# An antibody Fv against a glyoxalase-like protein

The target is a glyoxalase-like domain-containing protein from Bacillota. Its site spans two helices and the neighboring strands and loops.

Target sequence: MTKIIKLFKFGGKIMSETKNDKDFSIRICSIVIDCKDANTLADFYANLLGWQKHADNPEWISVRKPGIYPFLLFQEEAYYKAPVWPDTPNEQQKSIHFDFAVSDVKKAIHHAIDCGATVAPVQFSEDWTVMIDPAGHPFCICQG

Starting Fv: VH: EVQLVESGGGLIQPGGSLRLSCAASGLSEGLLRMSWVRQAPGKGLEWVSVIVTSELIQYADSVKGRFTISRDNSKNTLYLQMNSLRAEDTAVYYCARLRYESDSWGQGTLVTVSS VL: DIQMTQSPSSLSASVGDRVTITCQASQDVLFLFNWYQQKPGKAPKLLIYDIDTLYTGVPSRFSGSGSGTDFTFTISSLQPEDIATYYCQQDFNPELTFGQGTRLEIK

A model of the two together, with the target as the first chain:
């Protein structure tokens, strides 16, 4: 599986802007991740990223870092079924996933394991490593 | 510096129970990922259990259903509750934090299961 | 689930000899492969992690190599203090497994 990295940078870098006459703006404020156990999954990502967990609703737990968007929301779904890796016909398919760019791949893989991820049993590339989070979502670690 | 000290080993009859404790100090991230590893007399190392969180726990097949790993973060203490003990559970039990940058082991506590 | 097969189970060598121990994993473990040293009555100590990286304070006579399923541990010039049992270990799975061990003695 080949991943194509795109495009925009935000924050302290100059963004490419076109002057236009639109009178509204759009931004991603959060990403919602479905799971069976939001507290467990939120703990994983909070530990992975070093972000803060906020449990305002037991079925809607967020993981945030002040001033950083998007933040993560974890939503419990009664019929949640974990994706099957690798892709298998007629099994639950993966969909949106994280790509984490890291400064040191081996250290990041060790850190992810220590937080509760597993290494996916089948790997297809030397350019990224597929990991499985505690809810069964595949995600990638790649050299930043 | 991480220090791990096991206690609670001893002699027990088959079918009995013991609870092992591991007191931890020097952990900057707390008891995030901790393991028990055992070694029968004259034998090699055998992994027993790991705990990442109260919901993320794994056991070796040989101990599933009989052993329970837990921890008390307020006391920085890891536990192994061992029930329905068998002669093949006789071993030195190590508490370990198996991290590549700060691999830490206790000195071990001996459990002997004999009639 | 991953079986780790070490060879040989024991060996004797003289001070100054080159010593080689092999380990085979039953499946690909990527780089998540380590070597431990255990002296009698002591807890194991990590020597080499991630196939070939020396743990802090480990002498340079120790080395590791290999990839995937086949791994080699080498002592370039055996010293008297190297008498120990050596274990390979994978941390690819949460069910961490060790090899059976290799007992090293001085002739």
């Amino acid at each position: 599986m080949t991943k194509i990295i795109k495009l925009f940078k935000f924050g302290g870098k100059i963004m490419s802007e076109t002057k236009n006459d639109k009178d509204f703006s759009i931004r991603i404020c959060s990403i919602v991740i479905d799971c069976k156990d939001a507290n467990t999954l939120a703990d994983f990502y909070a530990n992975l990223l070093g972000w803060q967990k906020h449990a305002d609703n037991p079925e809607w737990i967020s993981v945030r870092k002040p001033g950083i968007y998007p933040f993560l929301l974890f939503q419990e779904e009664a019929y949640y079924k974990a994706p099957v890796w690798p892709d298998t016909p007629n099994e639950q398919q993966k969909s949106i996933h994280f790509d984490f760019a890291v400064s040191d791949v081996k250290k990041a893989i060790h850190h992810a394991i220590d937080c509760g991820a597993t290494v996916a049993p089948v790997q297809f590339s030397e350019d990224w490593t597929v990991m499985i989070d505690p809810a069964g979502h595949p995600f990638c670690i790649c050299q930043g | 510096e991480v220090q791990l000290v096991e206690s609670g080993g001893g002699l027990i009859q088959p079918g009995g129970s013991l609870r092992l404790s591991c007191a931890a100090s020097g952990l900057s991230e707390g008891l995030l990922r901790m393991s028990w590893v055992r070694q029968a007399p004259g034998k090699g190392l055998e992994w027993v259990s790991v705990i990442v969180t109260s919901e993320l726990i794994q056991y070796a097949d040989s101990v599933k259903g009989r052993f329970t790993i837990s921890r008390d973060n307020s006391k920085n203490t890891l536990y192994l509750q061992m029930n329905s003990l068998r002669a093949e559970d006789t071993a030195v039990y190590y508490c370990a934090r198996l991290r590549y940058e700060s691999d830490s082991w206790g000195q071990g506590t001996l459990v002997t299961v004999s009639s | 689930d991953i079986q780790m097969t070490q060879s040989p189970s024991s060996l004797s060598a003289s001070v100054g000899d080159r010593v080689t121990i092999t380990c085979q994993a039953s499946q690909d473990v990527l780089f998540l492969f380590n070597w431990y040293q255990q002296k009698p009555g002591k807890a194991p100590k990590l020597l080499i992690y991630d196939i070939d990286t020396l743990y802090t304070g480990v002498p340079s006579r120790f080395s590791g190599s290999g990839s995937g399923t086949d791994f080699t541990f080498t002592i370039s010039s055996l010293q008297p203090e190297d008498i120990a049992t050596y274990y390979c270990q994978q941390d690819f799975n949460p069910e961490l497994t060790f090899g059976q061990g290799t007992r090293l003695e001085i002739k």

All structures and binding effects here are computed predictions, not experimental findings. Numbering runs sequentially along each chain. Binder residues are marked heavy-chain or light-chain, and unmarked residues are the target's. Each mutant is compared with the parent sequence, the best design so far.

## The aromatic side chains

Is heavy-chain S102I + light-chain F92L a gain-of-affinity change? No, predicted affinity falls. Neither heavy-chain residue touches the target steadily, and leucine rests on Val119 just as phenylalanine does, so the contacts leave the loss unexplained.

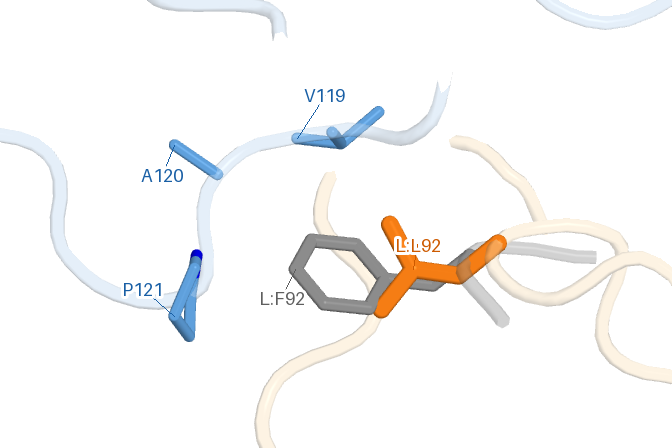
Light-chain F92L beside target Val119, Ala120 and Pro121, with the old side chain gray, the new one orange and the target blue. Dashes in these pictures mark polar contacts in a single prediction; the text counts only contacts that most of the models share.

Would heavy-chain Y100F + light-chain L32F outcompete the parent sequence? No, it is predicted to lose badly. In the parent, the tyrosine lies against Lys107 and His110, and the leucine against Ile113. The mutant cannot be placed reliably, so a missing hydroxyl and a crowding ring are only possible causes.

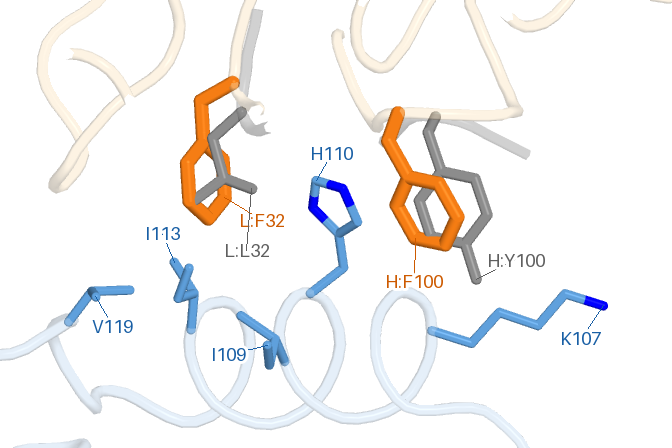
Light-chain L32F and heavy-chain Y100F near target Lys107, His110 and Ile113.

Is heavy-chain L32I + light-chain F92L likely to make the binder stickier? No, modelled binding is about unchanged, and the parent stays. Isoleucine gives up glancing contacts with Asn47 and Asp114, while the new leucine keeps Val119. Light-chain F92L therefore seems tolerable in some combinations.

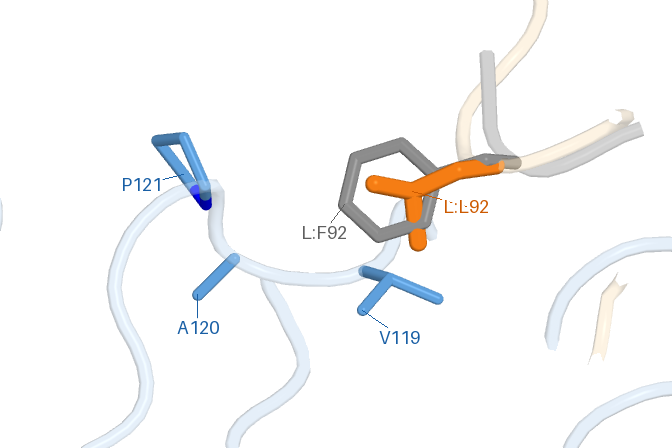
Light-chain F92L beside target Val119, Ala120 and Pro121.

## Around Thr40, His110 and Cys115

Can we order heavy-chain E55T + light-chain L30M without worrying about losing binding? Yes, binding is predicted to improve, and both swaps carry forward. The glutamate sits on Thr40, close to the like charge of Asp37. Threonine removes that probable repulsion and hydrogen-bonds to Thr40. Methionine only grazes the target, as leucine does, so threonine is the likelier contributor, though neither is tested alone.

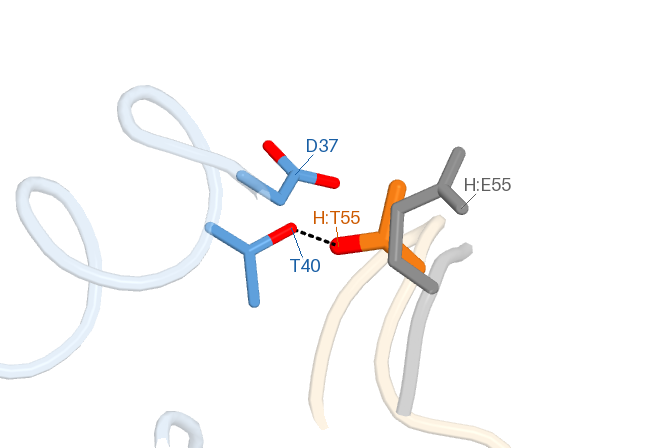
Heavy-chain E55T with target Asp37 and Thr40.

Does heavy-chain Y100E + light-chain F31M + light-chain D50Y bind better or worse than the parent sequence? Far worse, by prediction. All three original residues touch His110, the aspartate through a hydrogen bond. Replacing them together may dismantle that cluster, but no dependable pose emerges to confirm it.

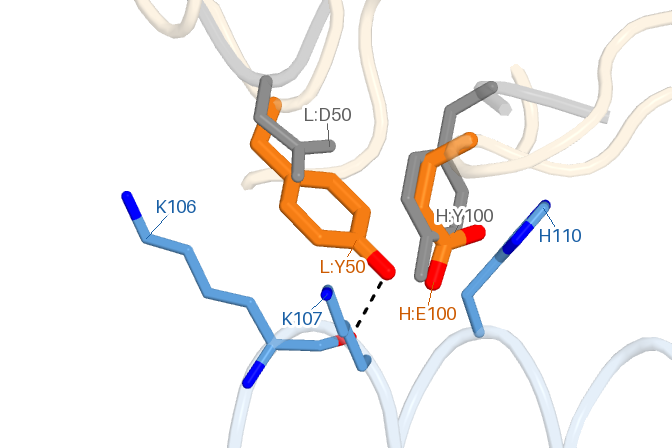
Light-chain D50Y and heavy-chain Y100E near target Lys106, Lys107 and His110.

Is heavy-chain V52I + light-chain L96I expected to keep, gain or lose binding? It is expected to keep it, and the parent stays. The larger heavy-chain residue reaches Gly116 as well as Cys115, with no evident benefit. The light-chain position has no lasting contact either way.

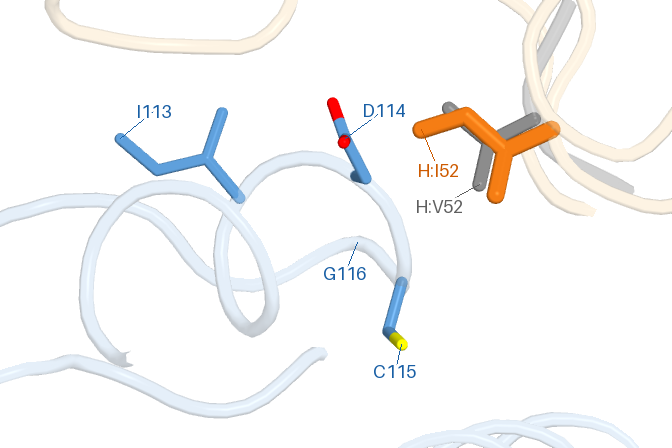
Heavy-chain V52I beside target Cys115 and Gly116.

Does heavy-chain T55V + light-chain F31D + light-chain F92V gain affinity? No, computed affinity drops sharply. Valine cannot make threonine's hydrogen bond to Thr40. Two rings also disappear, one from Lys106, Ile109 and His110, the other from Val119. With the mutant's placement uncertain, any of these could matter.

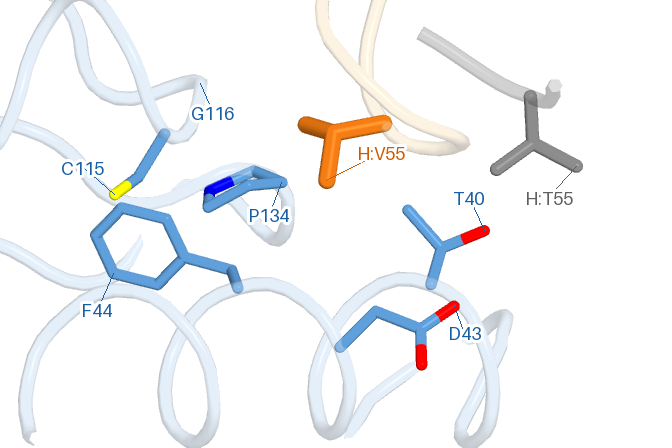
Heavy-chain T55V, laid onto the parent's pose, near target Thr40 and Pro134.

## The light-chain face

Would heavy-chain V52A + light-chain D91Y + light-chain F92W outcompete the parent sequence? No, it is predicted to lose by a wide margin. Tyrosine packs against His110 and Ile113 and hydrogen-bonds to Asp114, while tryptophan adds Pro121. However, alanine only brushes Cys115, and heavy-chain Thr55 loses its bond to Thr40. The added contacts apparently cannot repay what is disturbed.

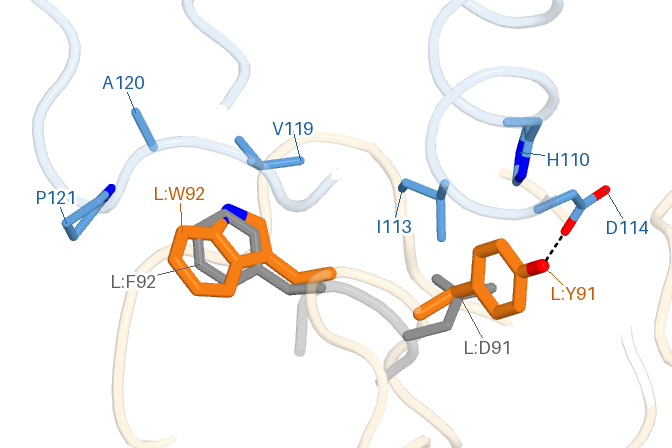
Light-chain F92W and D91Y with target His110, Asp114, Val119 and Pro121.

Is light-chain F31Y + P94T likely to make the binder stickier? No, it is modelled as less sticky. Tyrosine bonds to the backbone of Lys106 but leaves His110, and threonine loses proline's contact with Thr118. One hydrogen bond may be poor compensation for that packing.

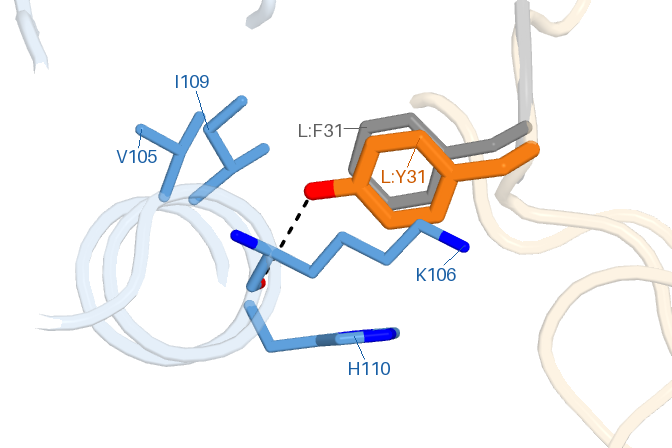
Light-chain F31Y beside target Lys106, Ile109 and His110.

Can we order heavy-chain Y100D + light-chain F92Y without risking binding? No, predicted binding drops. Aspartate keeps His110 but loses Lys107, despite their opposite charges. The new tyrosine retains Val119 and bonds to the backbone of Ala120, so the lost heavy-chain ring is a plausible cause.

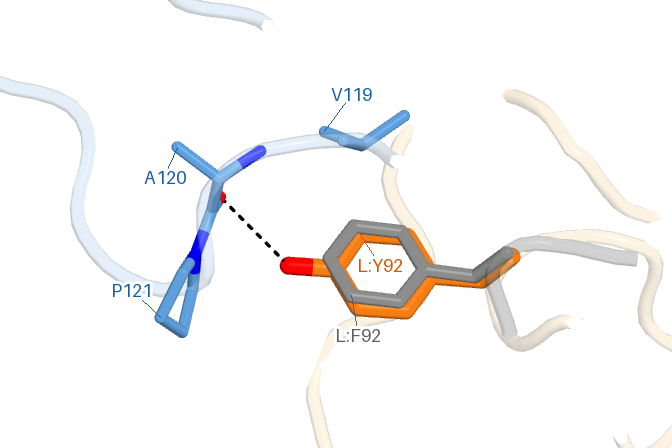
Light-chain F92Y beside target Val119, Ala120 and Pro121.

## Asp114 and the surrounding binder loops

Does heavy-chain V52I + heavy-chain R99Y + light-chain Y55H bind better or worse? Better, by prediction, and it becomes the parent sequence. Tyrosine trades arginine's salt bridge with Asp114 for packing across His110, His111 and Asp114. Heavy-chain Arg33 also loses its bridge to Asp114, but heavy-chain Arg97 forms one. Isoleucine stays on Cys115, and histidine makes no stable contact. The gain may come from a flat ring covering the helix while another arginine pairs with the charge.

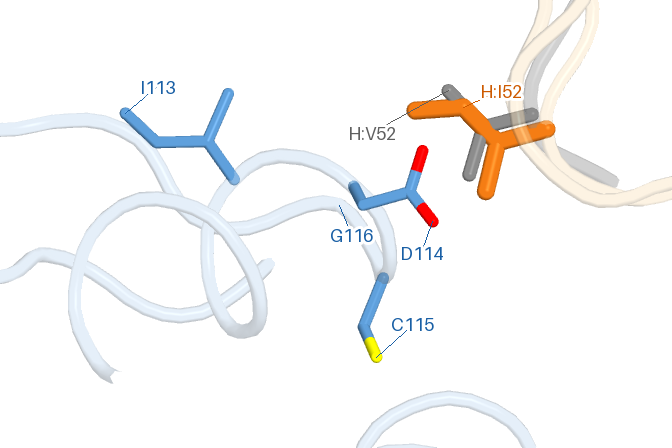
Heavy-chain V52I near target Asp114, Cys115 and Gly116.

Should we expect heavy-chain Q58D + light-chain N93S + light-chain E95P to keep, gain or lose binding? A gain is predicted, and all three carry forward. None touches the target steadily, before or after. Elsewhere, heavy-chain Tyr100 regains Lys107 and light-chain Leu32 leaves Ile109. Proline might stiffen its loop, but the contacts offer no clear explanation.

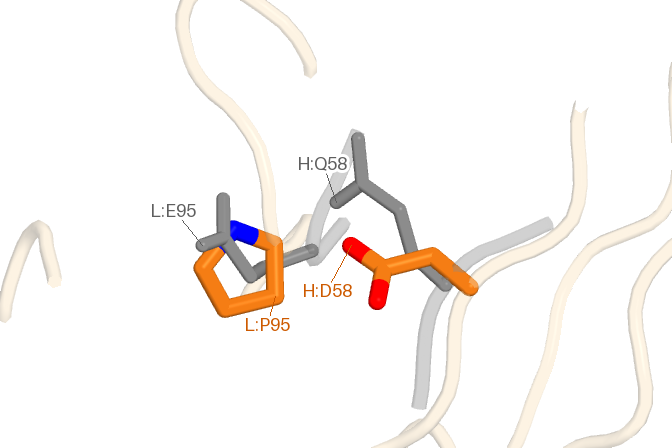
Heavy-chain Q58D and light-chain E95P, with no target residue close enough to draw.

Is heavy-chain L32I + heavy-chain R33Y + light-chain F31W a gain-of-affinity change? No, predicted affinity falls steeply. Isoleucine abandons leucine's packing on Asn47, Asp114 and Cys115, and tryptophan loses His110. Although tyrosine hydrogen-bonds to His111 and Asp114, the binder shifts, taking heavy-chain Thr55 off Thr40 and heavy-chain Ile52 off Cys115.

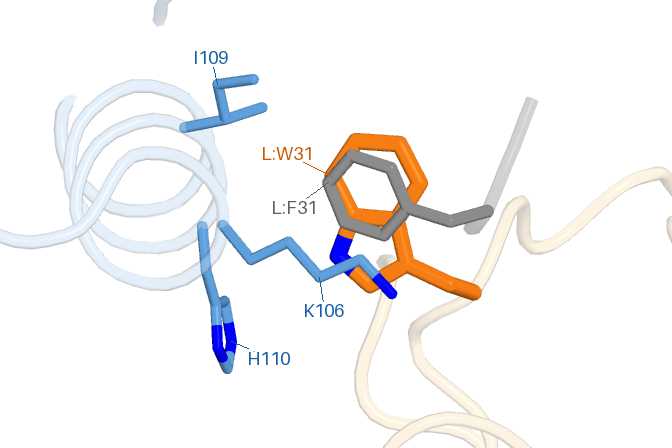
Light-chain F31W beside target Lys106, Ile109 and His110.

Would heavy-chain R33H + L56N + R97N outcompete the parent sequence? No, it is expected to fall far behind. Histidine still holds Asp114, but the salt bridge from heavy-chain Arg97 disappears. The asparagine replacing leucine keeps Thr40 and loses Pro134. Both charge pairing and nonpolar packing probably suffer.

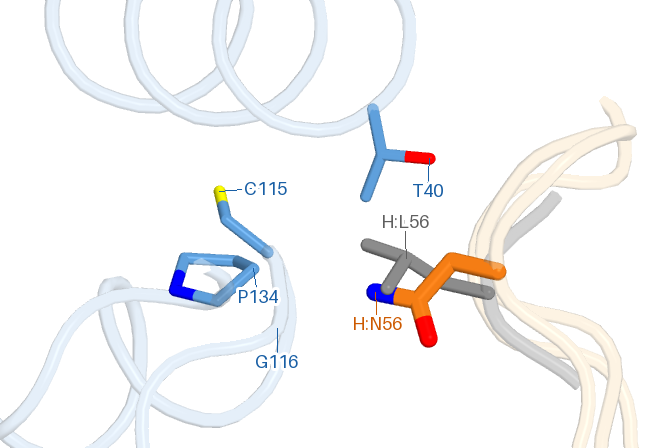
Heavy-chain L56N near target Thr40 and Pro134.

Is heavy-chain R33Y + heavy-chain E101D + light-chain M30S likely to be stickier? No, it is predicted to be much less sticky. In the parent, the arginine packs against Asp114 and bonds to it through backbone, while the other two residues only skim the target. Suspicion falls on the tyrosine, but it is never tested alone, and this mutant has no trustworthy pose.

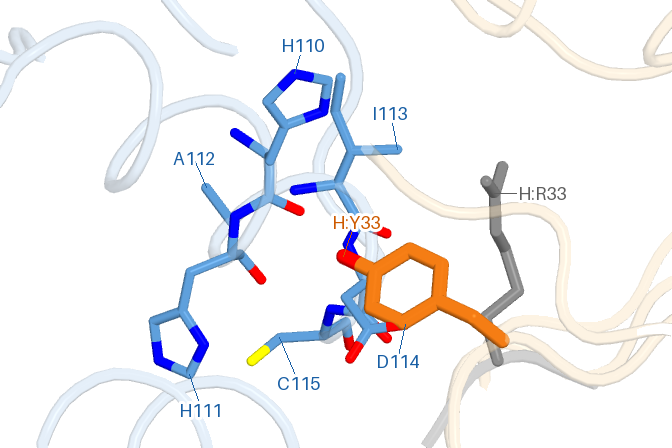
Heavy-chain R33Y, laid onto the parent's pose, near target His111 and Asp114.

Can we order heavy-chain T55V + heavy-chain Y100R + light-chain F31Y without fear of losing binding? No, a large drop is predicted. Valine lacks the hydroxyl that bonds to Thr40, arginine could repel Lys107, and tyrosine alters the ring lying on Lys106, Ile109 and His110. These remain guesses, because the bound arrangement is uncertain.

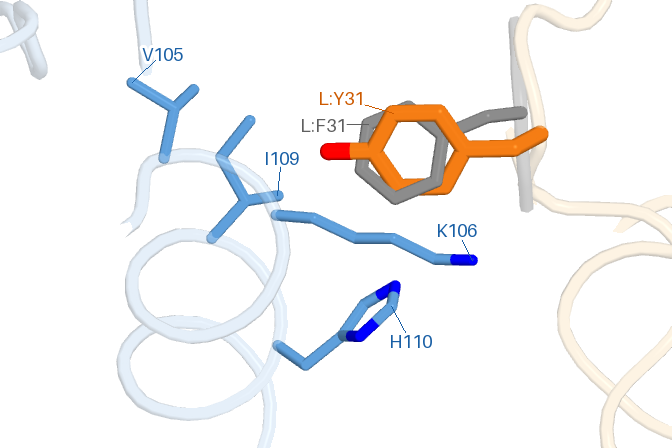
Light-chain F31Y near target Lys106, Ile109 and His110.

## The whole interface

The best design carries heavy-chain V52I + E55T + Q58D + R99Y and light-chain L30M + Y55H + N93S + E95P. It is predicted to bind far better than the starting Fv.

Final sequence: VH: EVQLVESGGGLIQPGGSLRLSCAASGLSEGLLRMSWVRQAPGKGLEWVSVIITSTLIDYADSVKGRFTISRDNSKNTLYLQMNSLRAEDTAVYYCARLYYESDSWGQGTLVTVSS VL: DIQMTQSPSSLSASVGDRVTITCQASQDVMFLFNWYQQKPGKAPKLLIYDIDTLHTGVPSRFSGSGSGTDFTFTISSLQPEDIATYYCQQDFSPPLTFGQGTRLEIK

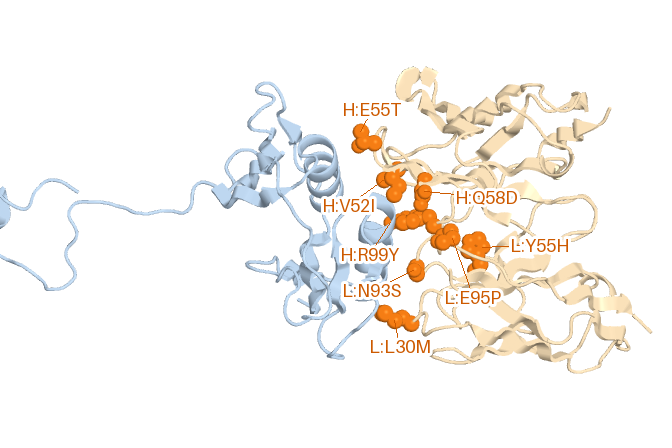
The final complex, target pale blue and binder pale orange, with side chains that differ from the start as orange spheres.

What does this target want? The predictions favor aromatic cover around His110, from heavy-chain Tyr99, heavy-chain Tyr100 and light-chain Phe31, with a hydrogen bond from light-chain Asp50. At Asp114 they favor a salt bridge from heavy-chain Arg97 and packing from heavy-chain Arg33. Near Thr40 and acidic Asp37, they prefer a small, neutral hydrogen-bonding residue, heavy-chain Thr55.

Nonpolar side chains complete the modelled fit: heavy-chain Leu32 and Ile52 on the target's Cys115, heavy-chain Leu56 on Pro134, and light-chain Leu32, Phe92 and Pro94 on the target's Ile113, Val119 and Thr118, respectively.

Because every mutant combines swaps, advice on single positions is tentative. Still, the predictions disfavor every combination that replaces light-chain Phe31, heavy-chain Tyr100, heavy-chain Arg33 or heavy-chain Thr55, and they argue against adding bulk or hydrogen bonds at the expense of established packing.